# Designing a minibinder for a heme oxygenase

The target is a biliverdin-producing heme oxygenase from Sphingomonadaceae.

Target sequence: MRRETGAAHGRVDGLFGACDLATEQGYGTFLRAQAVAWETLRPLLDDGSLARADALRRDLDALGLAVPPPLRNVDLPEMATAGHDYVLEGSRLGSAVLLRQLRAASPALAERAGAYLLESGDTAGWKLLSTRLQNEGGVHDSNDKIVEDALFVFDLFERSWHAVDMSPANIS

Starting minibinder: MAELFLWAGEVDGKEVVMGLRGPTSEAQAESLIRGAREVLEEEPLSPSQRRLAEAMLRYLERIREEIRRSR

This is the structural model for those sequences.
Amino acid sequence: MRRETGAAHGRVDGLFGACDLATEQGYGTFLRAQAVAWETLRPLLDDGSLARADALRRDLDALGLAVPPPLRNVDLPEMATAGHDYVLEGSRLGSAVLLRQLRAASPALAERAGAYLLESGDTAGWKLLSTRLQNEGGVHDSNDKIVEDALFVFDLFERSWHAVDMSPANIS
Amino acid sequence: MAELFLWAGEVDGKEVVMGLRGPTSEAQAESLIRGAREVLEEEPLSPSQRRLAEAMLRYLERIREEIRRSR
């Protein structure tokens, strides 16, 4: 699992690590890239994840940015699986860390447009990831399926960054 | 530096950290480390959440050392 998700990590790390969260332009690019992915996933989101996607819309509005369209030609499953949730829930810790980085670097930006990171970093809403993987992997989802579904979500975030990075308005 | 993570989960009993590309400067790395320490100090974490946050802090510290060595 780590080896297979490690390659996806590298691509996602590279894309989002290029954004400077301390500037409004860099933070706006980060939020737009996240929003492409979240809007694409929206039909699969439970209430907790939907709250994150909705907070992201509010932040974009606060920055005067349009919500980007979802990716085209994505074959979404009918419902989220353990592998999908593994990626989404595991990102909450990172969001809590990023919120603190944003607050330290730009308190004004964090106040105006920190709702996505705040909602995403809500540790009271975390699911117990290891218990879900053990329970679901033993019945109908193999470890290979869980990895495949996790990679689907990681790949979606990578594709979402490319969709934003190709925009001319993102360059200035 | 290639393996900075901002996602954290448990796989086969081990903590796994994944995330954005690592900080490109020592200052950015220090800012992320400070954020991770504040999470550990301020958030009401379960024992398993705490282990993941500590794992994230360890990875960020490792990335900082890698940046220091590449200078």

Every structure and outcome here is computed, and none rests on a binding measurement.

## Strand 1 and the loop after helix 1

Round 1 makes L4P and F5G in the binder's first strand. If they go ahead, the parent (the best design so far) is predicted to remain by far the better binder. Neither Leu4 nor Phe5 touches the target consistently, yet the variant cannot be placed reliably. The trouble may lie in the fold: proline lacks a backbone NH for strand pairing, and glycine makes the chain more flexible.

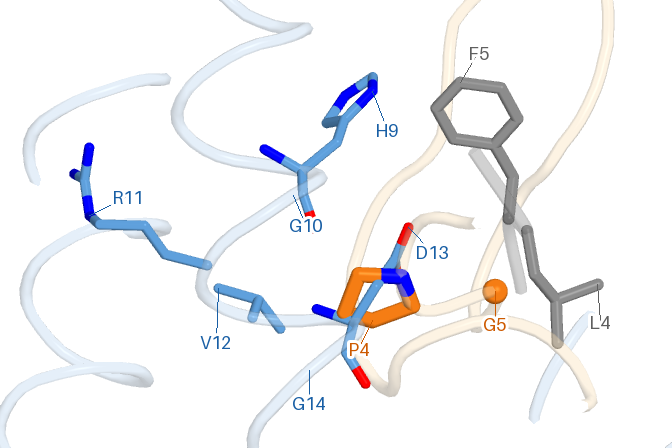
L4P and F5G overlaid on the parent's pose near target Val12 and Asp13, with old side chains gray, new ones orange and target residues blue. Here and below, any dashes link polar atoms that lie close in one sampled model; the description keeps to bonds found in a majority of the models.

Round 2 tries E43D in the loop after helix 1, which leaves the design a stronger predicted binder. Glu43 lies against target Arg100, forms a salt bridge with it and hydrogen-bonds to target Thr123. Asp43 keeps only the salt bridge, and the binder settles into a different position. The shorter acid may hold the charge pair with less flexibility, although the contacts alone do not explain the gain. This variant becomes the parent.

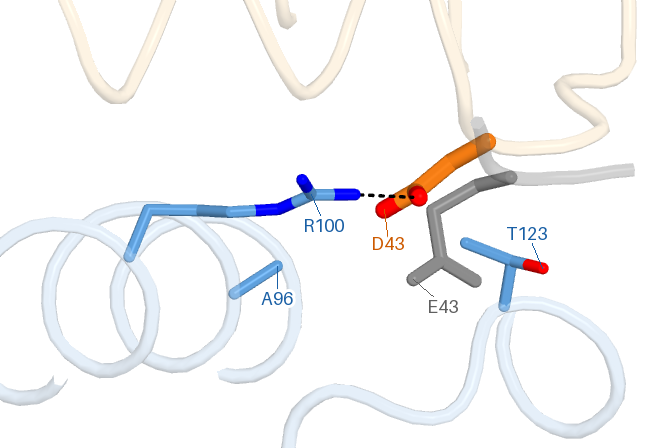
E43D with target Ala96, Arg100 and Thr123.

Round 3 pairs W7L in strand 1 with E42N in helix 1. My expectation is that they greatly weaken binding. In the parent, Trp7 rests against target Val87, Gly90 and Phe154, while Glu42 forms another salt bridge to Arg100. The variant has no dependable bound arrangement. Giving up either the broad aromatic ring or the negative charge could be responsible.

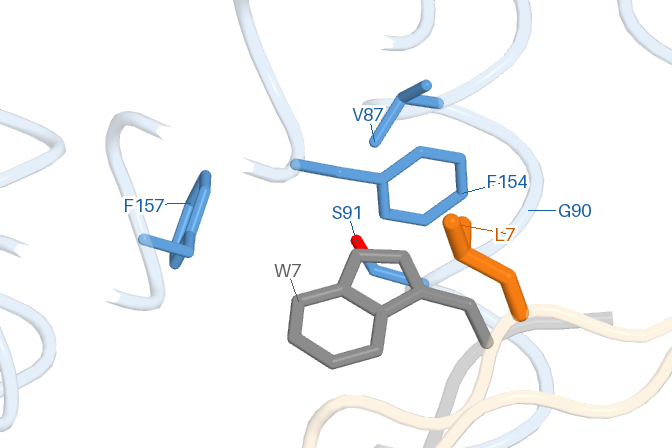
W7L overlaid on the parent's pose, with target Val87, Gly90 and Phe154.

Round 4 tests F5W in strand 1. If it goes ahead, the parent is predicted to stay the better binder. Phe5 now contacts target Phe157. Trp5 also reaches Val87, Ser91 and Phe154, but the binder moves on the target. More contact need not mean a better fit, and the larger ring may be accommodated at the expense of the surrounding interface.

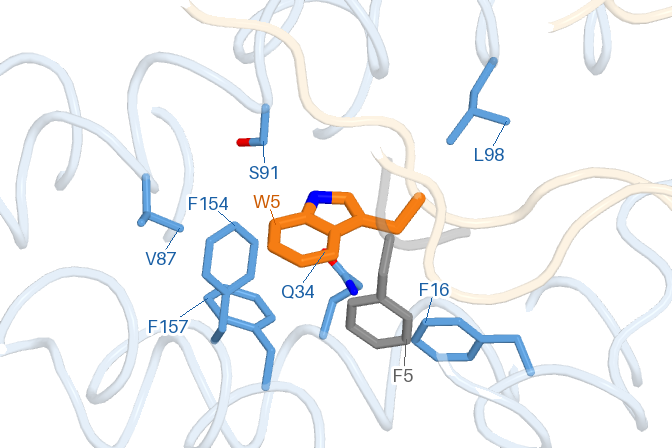
F5W among target Val87, Ser91, Phe154 and Phe157.

Round 5 combines E10G in strand 1 with P44A in the loop after helix 1, leaving a far weaker predicted binder. Glu10 hydrogen-bonds through its backbone to target Tyr86, as Pro44 does to target Thr123. With the substitutions, no convincing complex emerges. Both increase backbone freedom, so they may unsettle the geometry these bonds need.

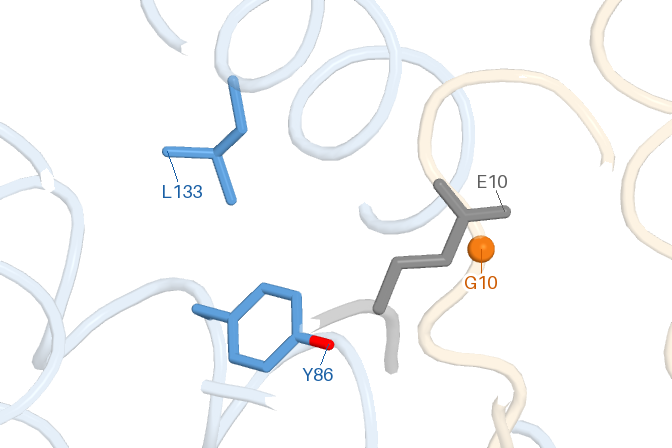
E10G beside target Tyr86 and Leu133.

## Helix 1, strand 2 and the N-terminus

Round 6 introduces E3A in the N-terminal loop and G35A in helix 1. I expect the pair to strengthen binding. Glu3 only grazes target Leu98, and Ala3 is similarly peripheral, brushing Phe30 and Leu98. The clearer change is at position 35, where glycine scarcely reaches target Val97 and Arg100, but alanine sits against both and against Gln101. A methyl group can fill a small gap, and alanine favors a helix more than glycine does. That is a plausible explanation, though neither substitution is tested alone. Both are carried forward.

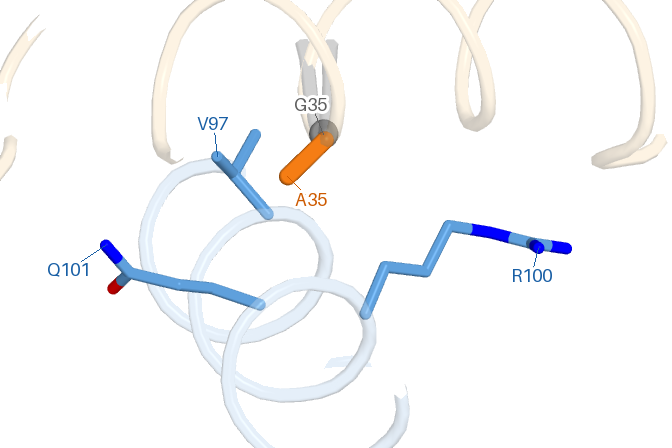
G35A facing target Val97, Arg100 and Gln101.

Round 7 makes L20W in strand 2 and Y59L in helix 2. If these go ahead, the parent is predicted to be much the better binder. Leu20 skims target Phe154, Phe157 and Glu158, whereas Trp20 presses against Phe154 and Glu158. Position 59 has no lasting target contact with either residue. The binder moves, losing the contact of its Leu4 with target Trp161 and the bond from its Pro44 to Thr123. The bulky ring may push it out of place, or replacing Tyr59 may disturb its fold.

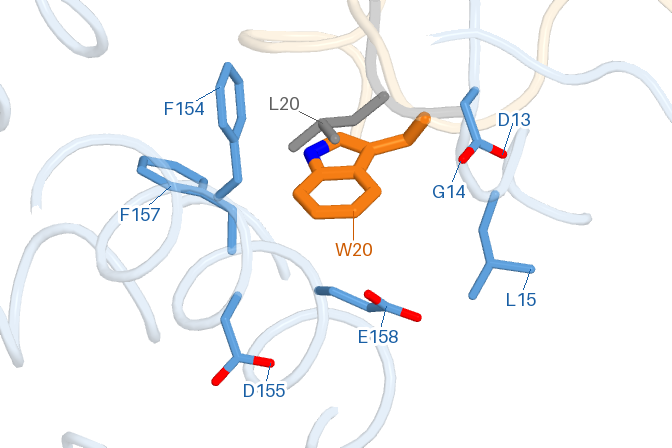
L20W near target Phe154, Phe157 and Glu158.

Round 8 tries A2Y in the N-terminal loop, leaving a predicted binder about as good as before. Ala2 brushes target Phe16, while Tyr2 lies against target Gln101. A new contact from a presumably mobile chain end seems to be worth little, and the parent is retained.

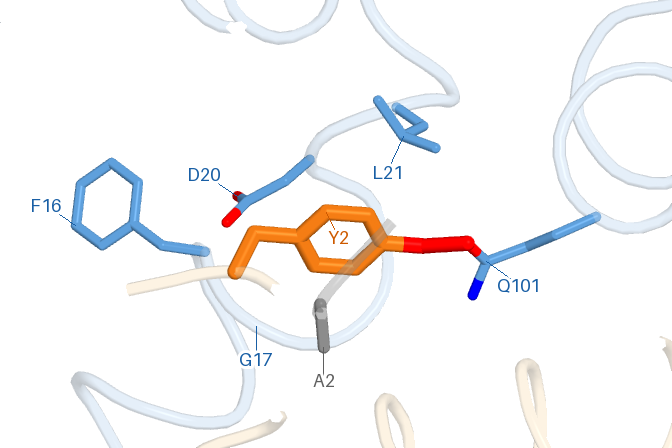
A2Y with target Phe16 and Gln101.

Round 9 tests A35R in helix 1. My expectation is a large loss of binding. Ala35 nestles against target Val97, Arg100 and Gln101, and with arginine there the model finds no reliable placement. The long side chain probably lacks room, and it would also bring a positive charge close to Arg100.

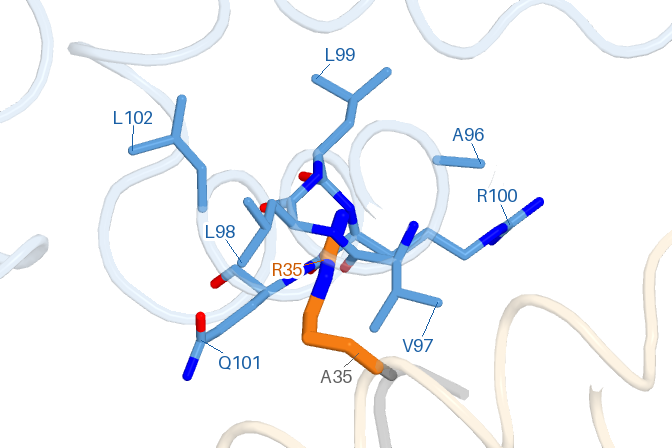
A35R overlaid on the parent's pose, with target Val97, Arg100 and Gln101.

Round 10 combines A8I in strand 1 with A35E. If they go ahead, the parent is predicted to bind far better than the variant. Ala8 makes a backbone-to-backbone hydrogen bond with target Gly90, an approach so close that branched isoleucine could obstruct it. Glu35 would complement the charge of Arg100, but must fit where alanine sits. The bound arrangement becomes uncertain, and either substitution could be the cause.

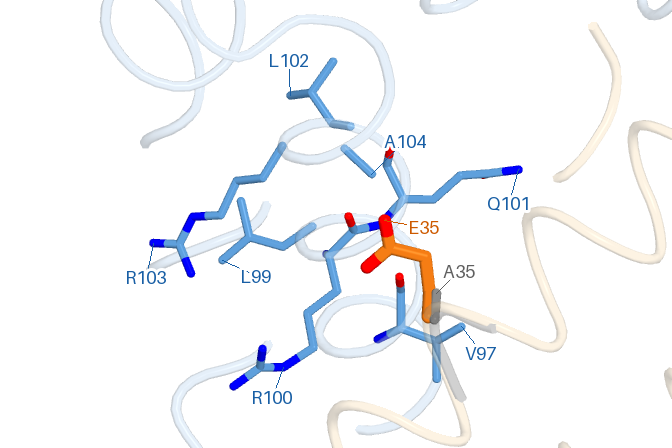
A35E overlaid on the parent's pose, near target Val97, Arg100 and Gln101.

Round 11 makes A35Q alone, which leaves a much weaker predicted binder. The snug contact of Ala35 with target Val97, Arg100 and Gln101 again gives way to a complex that cannot be modelled with confidence. Glutamine is neutral, so charge repulsion cannot be the whole story here. Excess size fits all three longer side chains tried.

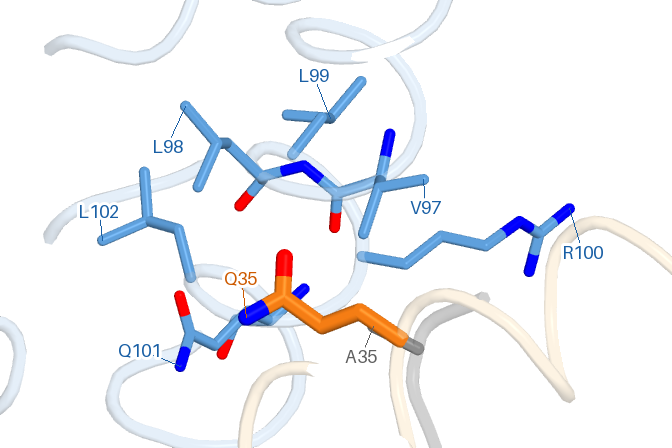
A35Q overlaid on the parent's pose, beside target Val97, Arg100 and Gln101.

Round 12 pairs M1G at the N-terminus with S31Y in helix 1. I expect them to weaken binding severely. Met1 lies on a hydrophobic patch of target Leu21, Phe30 and Leu98, and Ser31 hydrogen-bonds to target Gln101. The variant has no well-defined position on the target. Glycine strips away a nonpolar side chain, while tyrosine may crowd the helix face, and these effects cannot be separated.

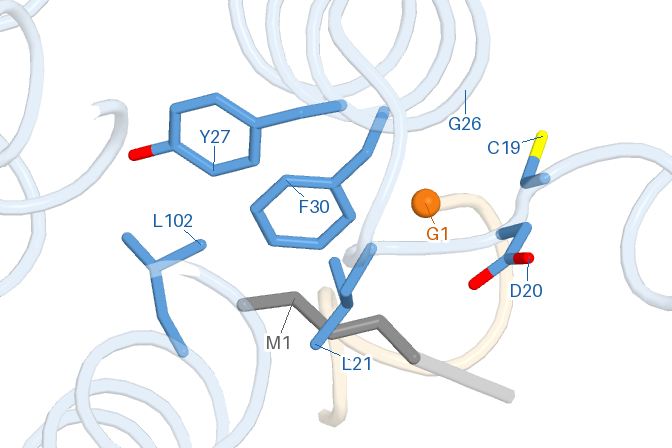
M1G overlaid on the parent's pose, with target Leu21 and Phe30.

Round 13 repeats A35R, now with M56L in helix 2. If they go ahead, the parent is again predicted to be far superior. In the parent, Met56 spans target Leu93, Gly94 and Val97, the last of which Ala35 also touches. No trustworthy complex is found for the variant. Since A35R does this by itself, we learn little about Leu56 except that it offers no rescue.

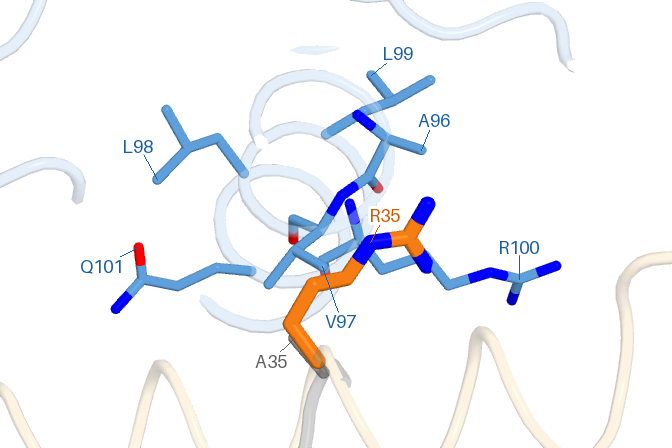
A35R overlaid on the parent's pose, alongside target Val97, Arg100 and Gln101.

## The strands, their flanking loops and helix 2

Round 14 makes F5M in strand 1 and S31G in helix 1, leaving a stronger predicted binder. By this stage Phe5 contacts target Val87, Ser91, Phe154 and Phe157, and Met5 keeps the same partners. Gly31 gives up the serine's hydrogen bond and only brushes target Gln101. The contacts show no obvious gain. Flexible methionine may fit the patch more comfortably than a ring, which would agree with the result for tryptophan, or glycine may relieve crowding. The pair is carried forward, with the credit unassigned.

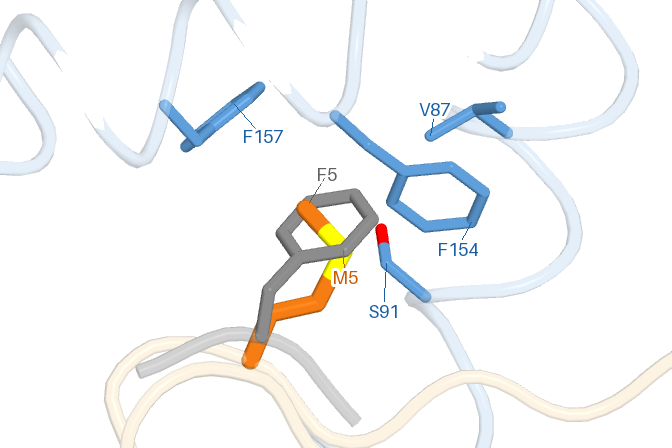
F5M among target Val87, Ser91, Phe154 and Phe157.

Round 15 changes two loop residues with R21W and L45R. My expectation is much weaker binding. Arg21 lies against target Glu158 and Trp161 and forms a salt bridge with the glutamate. Trp21 retains Trp161 and reaches Val12, but cannot pair charges. Arg45 hydrogen-bonds to target Thr123, which Leu45 hardly reaches. Meanwhile the binder is displaced, and its Met5 loses touch with target Val87. The new contacts apparently fail to make up for the disruption.

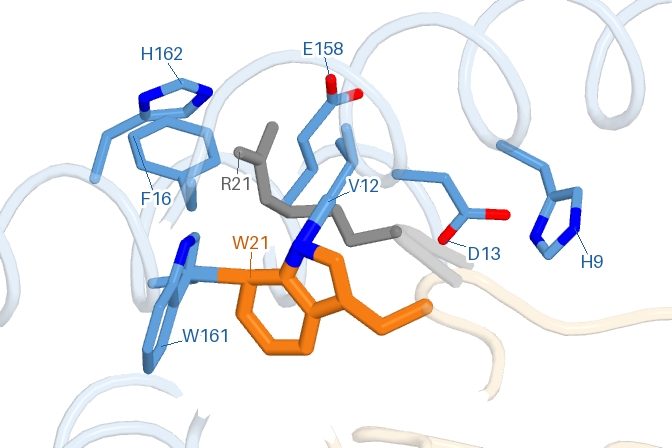
R21W with target Val12, Glu158 and Trp161.

Round 16 combines A3L in the N-terminal loop with M56L in helix 2. If they go ahead, the parent is predicted to remain much the stronger binder. Leu3 makes firmer contact with target Leu98 than Ala3 does. Leu56, however, touches only Leu93, giving up methionine's contacts with Gly94 and Val97. The binder also repositions, and its Arg21 no longer rests against target Glu158. Leucine's shorter reach is a reasonable suspect, though A3L may contribute.

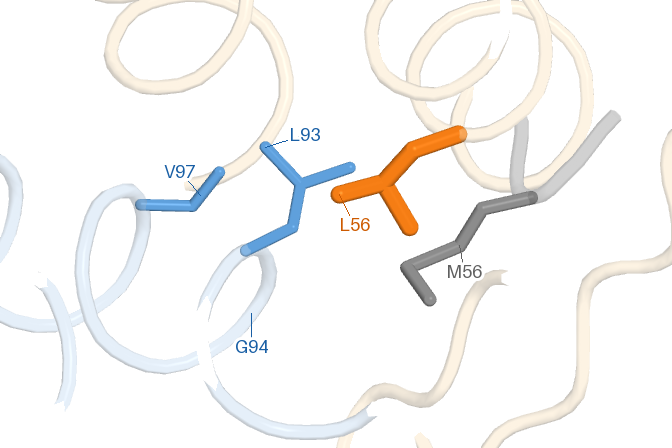
M56L facing target Leu93, Gly94 and Val97.

Round 17 makes E10S in strand 1 and M18F in strand 2, leaving predicted binding about the same. Ser10 keeps the backbone hydrogen bond to target Tyr86, which evidently does not require a glutamate. Phe18 contacts target Phe154 just as Met18 does. The close contact of binder Arg21 with Glu158 is lost here too, suggesting that this loss alone is tolerable. The parent stays.

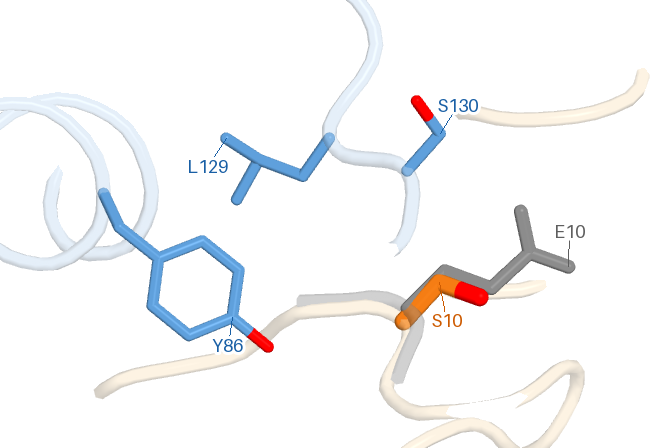
E10S near target Tyr86, Leu129 and Ser130.

Round 18 tests M56V alone in helix 2. I expect it to weaken binding greatly. Like leucine, valine keeps target Leu93 but misses Gly94 and Val97, and binder Arg21 again loses its close contact with Glu158. This single substitution implicates position 56 directly. Hydrophobicity seems insufficient without methionine's long, unbranched reach, and valine is also a poorer helix former. The parent is kept.

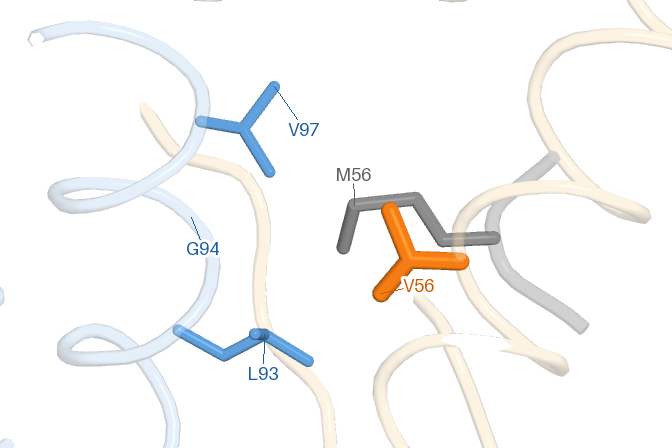
M56V facing target Leu93, Gly94 and Val97.

## The interface as a whole

The best design is the round 14 variant, carrying E3A, F5M, S31G, G35A and E43D. It is predicted to bind far better than the starting design, with a confidently modelled interface.

Final sequence: MAALMLWAGEVDGKEVVMGLRGPTSEAQAEGLIRAAREVLEEDPLSPSQRRLAEAMLRYLERIREEIRRSR

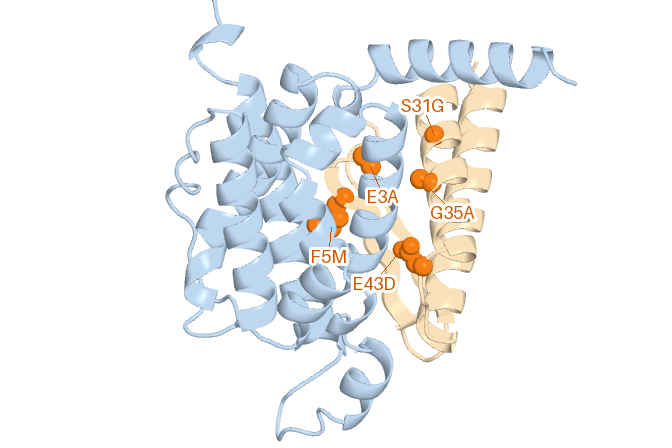
The final complex, with the target pale blue, the binder pale orange and side chains that differ from the start as orange spheres.

The predictions favor a first strand that presents nonpolar side chains and close backbone contacts. Binder Met5 and Trp7 cover the target surface around Val87 and Phe154, while the backbones of Ala8 and Glu10 bond to Gly90 and Tyr86. Tryptophan at position 5 is disfavored, and proline or glycine in this strand warrants caution.

Against the target stretch from Leu93 to Gln101, the predictions favor a small alanine at binder position 35, a long methionine at 56, and acids at 38, 42 and 43 around Arg100, with aspartate preferred to glutamate at 43. The clearest things to avoid are long side chains at 35 and short, branched ones at 56. Keeping binder Met1, Arg21 and Pro44 also looks prudent, though each is tested only in a pair. Throughout, bulk that adds local contacts while displacing the binder is predicted to cost more than it gains.